The target is an HPt domain-containing protein from Arthrobacter sp. MN05-02. Its binding site is mostly helical, with hydrophobic side chains among charged and polar ones and a short stretch of loop at one edge.

Target sequence: MSFLVTFTSLLGPRIARIEAAFTDKDREELITALLSLHASSTMAGAQRLQATTTHALAAEPIEDQTPGPLLEQLAAEAREFEDAARAYLQDEGVPTRTPGV

The binder is an antibody Fv, numbered sequentially along each chain.

Starting design: VH: DVQLQESGPSLVKPSQTLSLTCSVTGDSFNNPFLSWIRKFPGNRLEYMGYVLNKNLTRYNPSLKSRISITRDTSKNQYYLDLNSVTTEDTATYYCANVDLQYWGQGTLVTVSA VL: DIVLTQSPATLSVTPGNSVSLSCRASQSVDDELHWYQQKSHESPRLLIKFTSGLESGIPSRFSGSGSGTDFTLSINSVETEDFGMYFCQQSLYFPPTFGGGTKLEIK

Folding the sequences together gives this model.
């Protein structure tokens, strides 16, 4: 299974882990879940997810940030990445460089 | 390009505090989050802990009573303090970003009387 | 703590041949298994993240596979610069843990 397929399939579960950590008010689990999404997004080149998790990890105190807006943003960014990944995988032989290079 | 560099003493006496500094340069560092890792003689690697913000830390339970990791954002510097060292703390110490993608060069610290 | 067991401890190979290095976890780590190379007197170098994600700048002769508890690093057509130590590392559970390493050496 390619890395991109695996990453995309785990976006839902990773966001659910973050939500559960907020619900349980488990600070250490919240940090772990955010770092997991951050690290995998960095590897996948999912820049918006990476940036959003970086901002969430910087909150002081991290567990008191309002979860609704964060979770909505993560879900939207995950859907955007999933759509882009699906289009890329369907377009066999799609050029990976810009014209004139 | 991210550069991490550890500095501090190479020799520490038992019962003293081992204190190290990690200096970070470069704008490609995606976040200010930093980890400390050590490698013992015999190639065993141990994750020591991380710091995210000035008061957001997590330490390996094996070290929790002895370890402190702090940061100075104005200097882009991170600090490791390990109290009450013994010869078993002899190791090469590395700083790395929290995702363990970028590592410093490492610094050998020997604990000997 | 999650125990990662690497095998073999030492692997002797003639350059040009292909090898596989094993890492087994004491419980599932999902896909959060990473591979590092460390040569003498150098810091660890990230090769593979999240089982199969090749780090930028790493030659394509390196690849990773597996899931859950069983993971493999493969090196197709080993080159002389590939000799050194290889470590696996998991990040699903705190603290992150490392395997004991596999030494890849010239036959």
């Amino acid at each position: 299974m390619s890395f991109l397929v695996t990453f995309t399939s785990l976006l839902g579960p990773r966001i659910a882990r973050i939500e559960a950590a907020f619900t349980d008010k488990d600070r250490e689990e919240l940090i772990t879940a955010l770092l997991s999404l951050h690290a995998s997004s960095t590897m996948a080149g999912a820049q918006r997810l990476q940036a959003t998790t970086t901002h969430a990890l910087a909150a002081e105190p991290i567990e008191d940030q309002t979860p609704g807006p964060l979770l909505e943003q993560l879900a939207a960014e995950a859907r955007e990445f999933e759509d882009a990944a699906r289009a890329y995988l369907q377009d066999e032989g799609v050029p990976t460089r810009t014209p004139g290079v | 390009d991210v550069q991490l560099q550890e500095s501090g003493p190479s020799l520490v006496k038992p019962s003293q505090t081992l204190s190290l500094t990690c200096s970070v340069t470069g704008d490609s560092f995606n976040n200010p989050f930093l980890s400390w890792i050590r490698k013992f003689p015999g190639n065993r690697l141990e994750y020591m802990g991380y710091v995210l913000n000035k008061n957001l830390t997590r330490y390996n339970p094996s070290l929790k009573s002895r370890i402190s990791i702090t940061r100075d954002t104005s200097k882009n510097q991170y600090y490791l303090d390990l109290n009450s060292v013994t010869t078993e703390d002899t190791a090469t110490y590395y700083c790395a970003n929290v995702d363990l993608q970028y590592w410093g060069q490492g610094t050998l610290v020997t604990v000997s009387a | 703590d999650i125990v990662l067991t690497q095998s073999p401890a030492t692997l002797s190979v003639t350059p040009g041949n292909s090898v596989s290095l094993s890492c087994r976890a004491s419980q599932s780590v999902d896909d959060e298994l990473h591979w590092y190379q460390q040569k003498s007197h150098e810091s660890p170098r990230l090769l593979i993240k999240f089982t199969s994600g090749l780090e930028s700048g790493i030659p394509s002769r390196f690849s990773g596979s597996g899931s859950g508890t069983d993971f493999t690093l493969s090196i197709n057509s080993v080159e002389t610069e590939d000799f050194g130590m290889y470590f696996c590392q998991q990040s699903l559970y705190f603290p992150p843990t490392f395997g004991g390493g596999t030494k890849l050496e010239i036959k």

Every structure and effect on binding here is a computed guess, presumably reasonable but never measured. Each mutant is compared with the parent sequence, the best design up to that point.

## Mutant 1: heavy-chain 30

Heavy-chain N30, in CDR-H1, has no steady contact with the target. True or false: N to E at position 30 would boost predicted affinity.

False; it stays about level, and the parent sequence is retained. Glutamate only grazes target Q50 and T54, probably too lightly to matter.

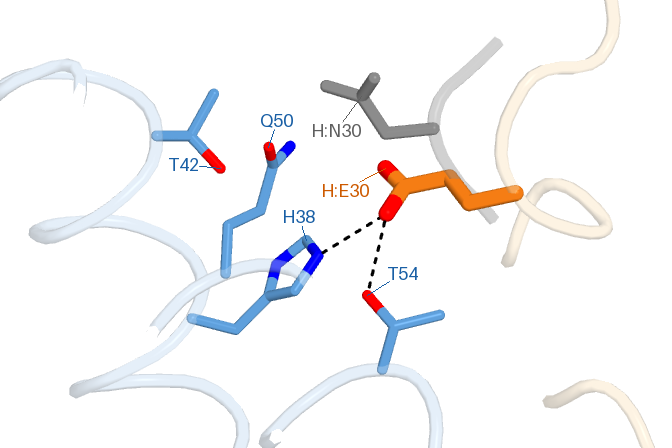
Heavy-chain N to E at position 30, with the old side chain gray, the new one orange, and target H38, T42, Q50 and T54 blue. These views use one predicted model apiece and draw its polar contacts as dashes; the text counts only contacts that most of the models share.

## Mutant 2: light-chain 50 and 52

In CDR-L2, light-chain F50 packs against target F3, R14, A39 and S40, while S52 brushes target S2 and F3. What is the verdict on F to W at position 50 with S to D at position 52?

Strongly detrimental, by prediction, so both are dropped. No reliable binding pose emerges. The larger ring may not fit, or the new charge may be unwelcome; the two cannot be separated.

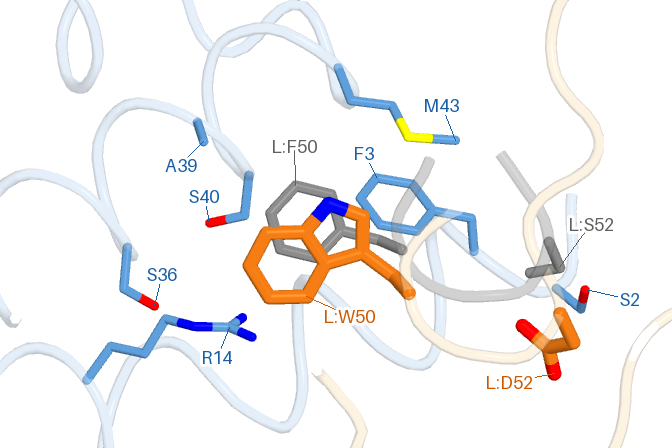
Light-chain F to W at position 50 and S to D at position 52, with target S2, F3, R14, A39 and S40.

## Mutant 3: light-chain 55

Light-chain E55, in CDR-L2, hardly reaches target M43. Is predicted binding diminished by E to F at position 55?

No; it is enhanced, and this mutant becomes the parent sequence. The ring rests on M43, whose hydrophobic side chain likely suits it better than a carboxylate. Elsewhere, heavy-chain P32 meets target T54, and the heavy-chain N30 backbone hydrogen-bonds to target H38 and T54.

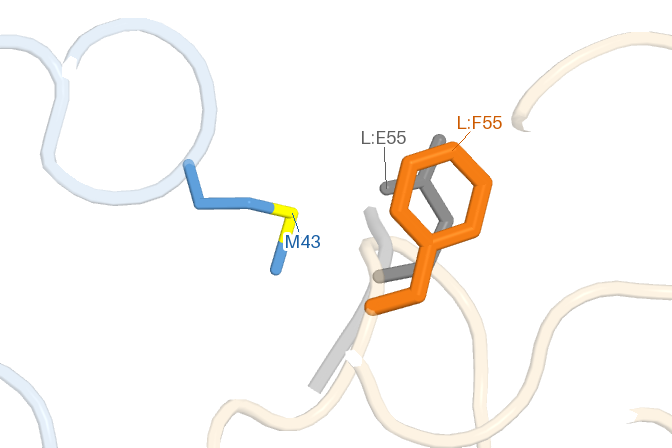
Light-chain E to F at position 55, with target M43.

## Mutant 4: heavy-chain 32

Heavy-chain P32, in CDR-H1, now lies against target T54. True or false: P to Q at position 32 would raise predicted affinity.

False; it barely moves, and proline stays. Glutamine finds no steady partner, and heavy-chain N30 loses its backbone hydrogen bonds, suggesting that these contacts contribute little.

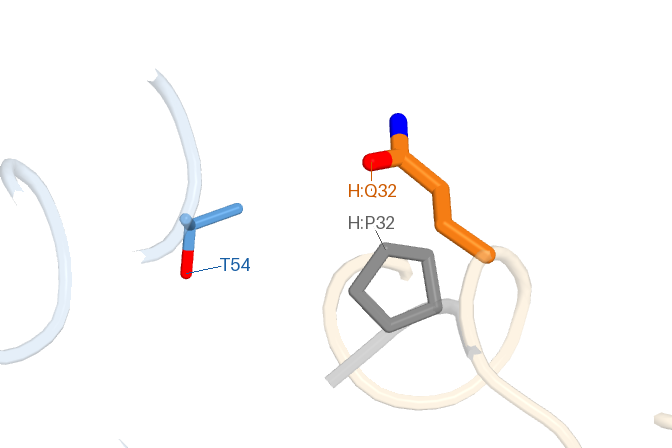
Heavy-chain P to Q at position 32, with target T54.

## Mutant 5: light-chain 32 and 50

Light-chain E32, in CDR-L1, currently forms a salt bridge with target R17 and a hydrogen bond with S36. Light-chain F50 touches target F3, R14, A39, S40 and M43. What is the verdict on E to R at position 32 with F to Y at position 50?

The prediction is severely detrimental, and neither is kept. The complex cannot be placed with confidence. Arginine could be repelled by target R14 and R17, and tyrosine's hydroxyl could crowd a snug site, but neither is tested alone.

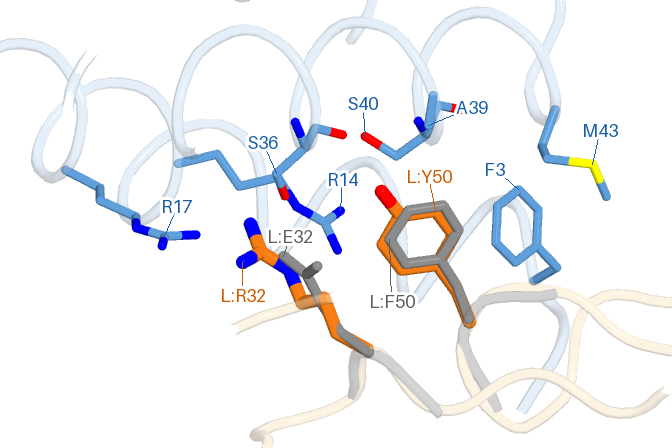
Light-chain E to R at position 32 and F to Y at position 50, laid onto the parent's pose, with target F3, R14, R17 and S36.

## Mutant 6: light-chain 53

Light-chain G53, in CDR-L2, just skims target F3 and M43. Is modelled binding diminished by G to W at position 53?

Yes, greatly, and glycine stays. Tryptophan does pack against both residues, so its own contacts do not explain the loss. Its bulk may shift the docking, or the loop may need glycine's flexibility.

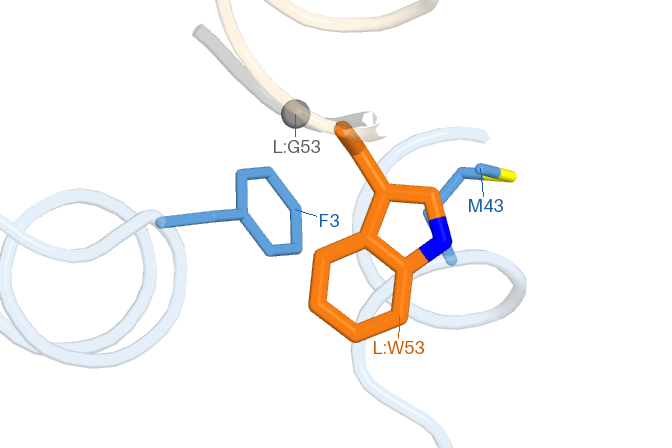
Light-chain G to W at position 53, with target F3 and M43.

## Mutant 7: heavy-chain 52 and 58

In CDR-H2, heavy-chain L52 lightly touches target I31 and L57. Heavy-chain R58 packs against target E28, forms a salt bridge with it and hydrogen-bonds to T32. True or false: L to I at position 52 with R to P at position 58 would boost predicted affinity.

False; it stays roughly level, and the parent sequence stands. Isoleucine packs against target L57 and proline against I31, so hydrophobic contact may offset the lost polar bonds.

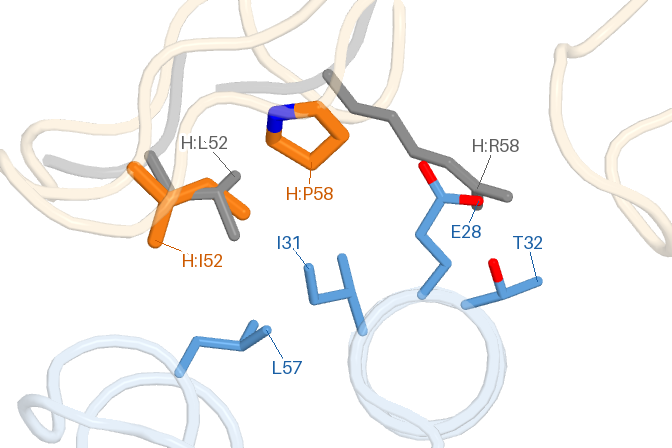
Heavy-chain L to I at position 52 and R to P at position 58, with target E28, I31, T32 and L57.

## Mutant 8: light-chain 32

Light-chain E32 pairs with target R17 and S36. What is the verdict on E to D at position 32?

Detrimental to predicted binding, so glutamate remains. Aspartate loses both bonds and only grazes target R14. It has the same charge but is one carbon shorter, so reach appears to matter.

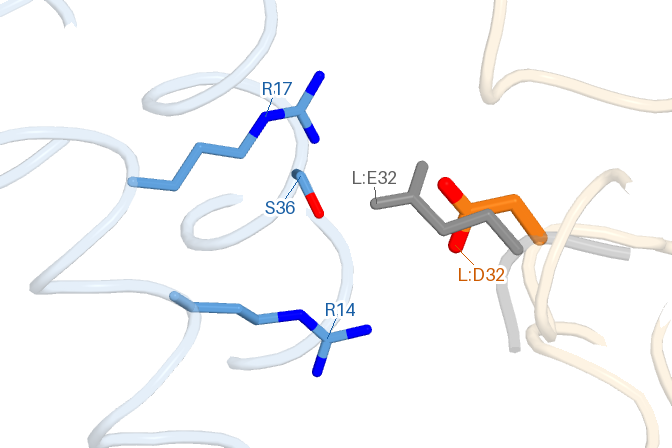
Light-chain E to D at position 32, with target R14, R17 and S36.

## Mutant 9: heavy-chain 50

Heavy-chain Y50, in CDR-H2, sits against target I31 and L35. Is computed binding diminished by Y to M at position 50?

No; it improves, giving a new parent sequence. Methionine keeps the L35 contact. Heavy-chain R58 now packs against target I31 and hydrogen-bonds to the E28 backbone, while the heavy-chain T57 backbone bonds to target R27. A slimmer, flexible side chain may let this loop settle closer.

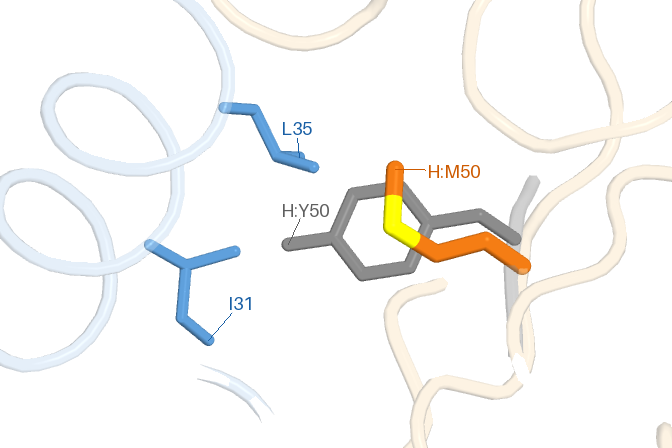
Heavy-chain Y to M at position 50, with target I31 and L35.

## Mutant 10: heavy-chain 30 and 50

Heavy-chain N30 has no steady target contact, and heavy-chain M50 rests on target L35. True or false: N to E at position 30 with M to Y at position 50 would boost predicted affinity.

False; it goes down, and both are discarded. Glutamate finds no lasting contact, tyrosine packs against target I31 instead of L35, and the new hydrogen bonds to target R27 and E28 vanish. Given mutants 1 and 9, tyrosine is the likelier cause.

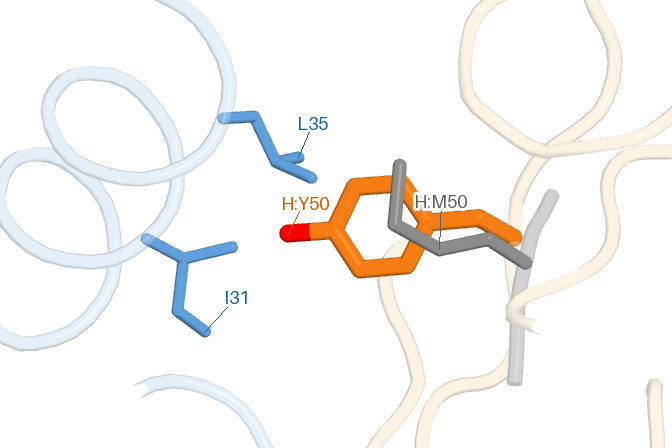
Heavy-chain M to Y at position 50, with target I31 and L35.

## Mutant 11: light-chain 54

Light-chain L54, in CDR-L2, makes only glancing contact with target M43. What is the verdict on L to G at position 54?

Detrimental in the prediction, so leucine stays. Glycine also grazes M43, but other contacts disappear: light-chain K49 with target M43, light-chain F50 with target R14, and heavy-chain D99 with target H38. Leucine probably helps hold the loop in shape.

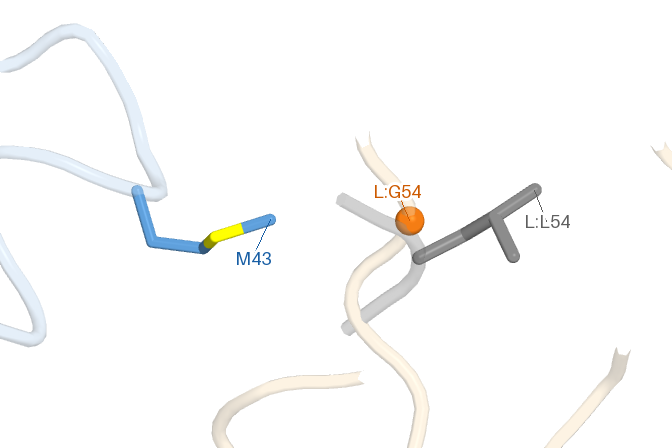
Light-chain L to G at position 54, with target M43.

## Mutant 12: heavy-chain 55

Heavy-chain N55, in CDR-H2, brushes target E60. Is predicted binding diminished by N to E at position 55?

No, it is essentially undiminished, though with no gain the parent sequence stays. The mutation brings two negative charges close together; perhaps water screens them at this edge of the site.

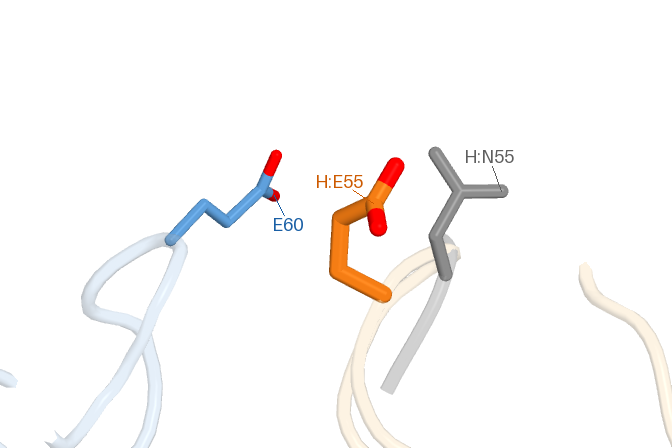
Heavy-chain N to E at position 55, with target E60.

## Mutant 13: heavy-chain 56 and 99

Heavy-chain L56, in CDR-H2, packs against target I62. Heavy-chain D99, in CDR-H3, hydrogen-bonds to target H38 and touches A39. True or false: L to T at position 56 with D to N at position 99 would boost predicted affinity.

True, it goes up, and both enter the parent sequence. Threonine packs against target I31, while asparagine keeps aspartate's contacts without its charge. Either the repacking or the loss of a possibly buried charge could be responsible.

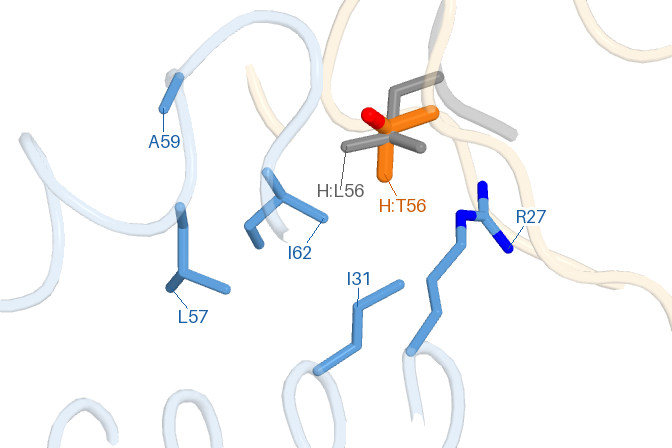
Heavy-chain L to T at position 56, with target I31 and I62.

## Mutant 14: light-chain 92

Light-chain L92, in CDR-L3, hydrogen-bonds through its backbone to target R17. What is the verdict on L to R at position 92?

About neutral, as modelled, and leucine is retained. Arginine forms a salt bridge with target E29 but lies against the like-charged R17, and light-chain F50 loses touch with target F3 and M43. Gains and costs plausibly cancel.

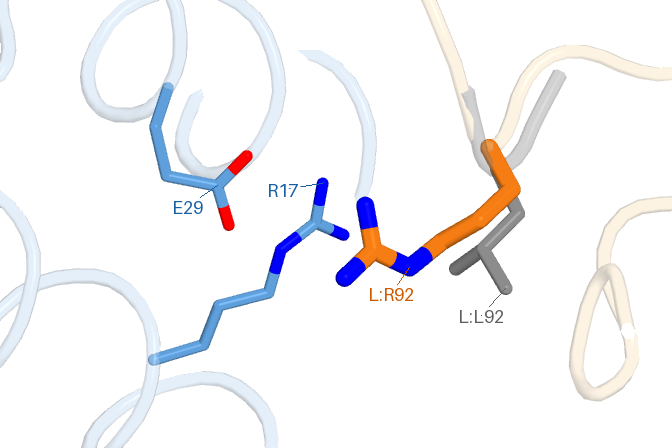
Light-chain L to R at position 92, with target R17 and E29.

## Mutant 15: heavy-chain 56

Heavy-chain T56 rests against target I31. Is predicted binding diminished by T to I at position 56?

Yes, diminished, so threonine stays. Isoleucine turns to target I62, as leucine did, and new contacts from heavy-chain L52 and N53 fail to compensate. A smaller, more polar residue seems to fit better, hinting that threonine contributed to mutant 13's gain.

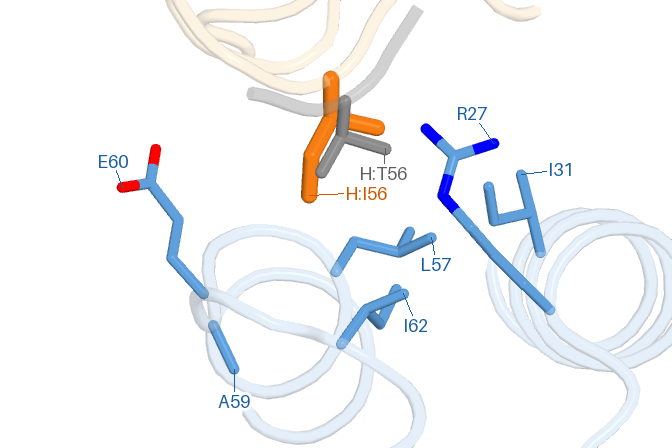
Heavy-chain T to I at position 56, with target I31 and I62.

## What this target wants

The best design is mutant 13. It carries light-chain E to F at position 55, plus heavy-chain Y to M at position 50, L to T at position 56 and D to N at position 99. Its interface is confidently modelled, and it is predicted to bind far better than the starting design.

Final design: VH: DVQLQESGPSLVKPSQTLSLTCSVTGDSFNNPFLSWIRKFPGNRLEYMGMVLNKNTTRYNPSLKSRISITRDTSKNQYYLDLNSVTTEDTATYYCANVNLQYWGQGTLVTVSA VL: DIVLTQSPATLSVTPGNSVSLSCRASQSVDDELHWYQQKSHESPRLLIKFTSGLFSGIPSRFSGSGSGTDFTLSINSVETEDFGMYFCQQSLYFPPTFGGGTKLEIK

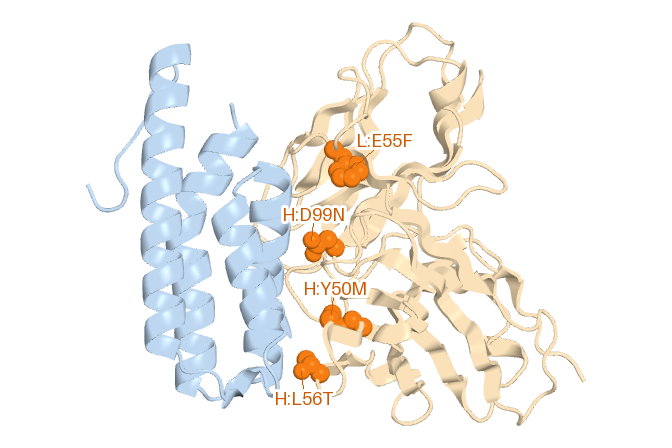
The whole final complex, with the target pale blue, the binder pale orange and side chains that differ from the start as orange spheres.

On the light chain, the predictions favor phenylalanine at 55 against target M43, and keeping F50 among target F3, R14, A39 and S40. Acidic light-chain residues at 31 and 32 meet target R14, and position 32 appears to need glutamate's length to bond with S36 and a target arginine.

On the heavy chain, they favor flexible, hydrophobic methionine at 50 against target L35, small threonine at 56 against target I31, and a hydrogen-bonding side chain at 99 for target H38. Heavy-chain F33 covers target T54, L57 and A58. Heavy-chain R58 bonds to target E28 and T32, although it may be replaceable.

The predictions argue against tryptophan at light-chain 53, glycine at light-chain 54, aspartate at light-chain 32, tyrosine at heavy-chain 50 and isoleucine at heavy-chain 56. Larger rings at light-chain 50 are suspect, though tried only alongside other mutations. The charges added at heavy-chain 30 and 55 and light-chain 92 bring no predicted gain.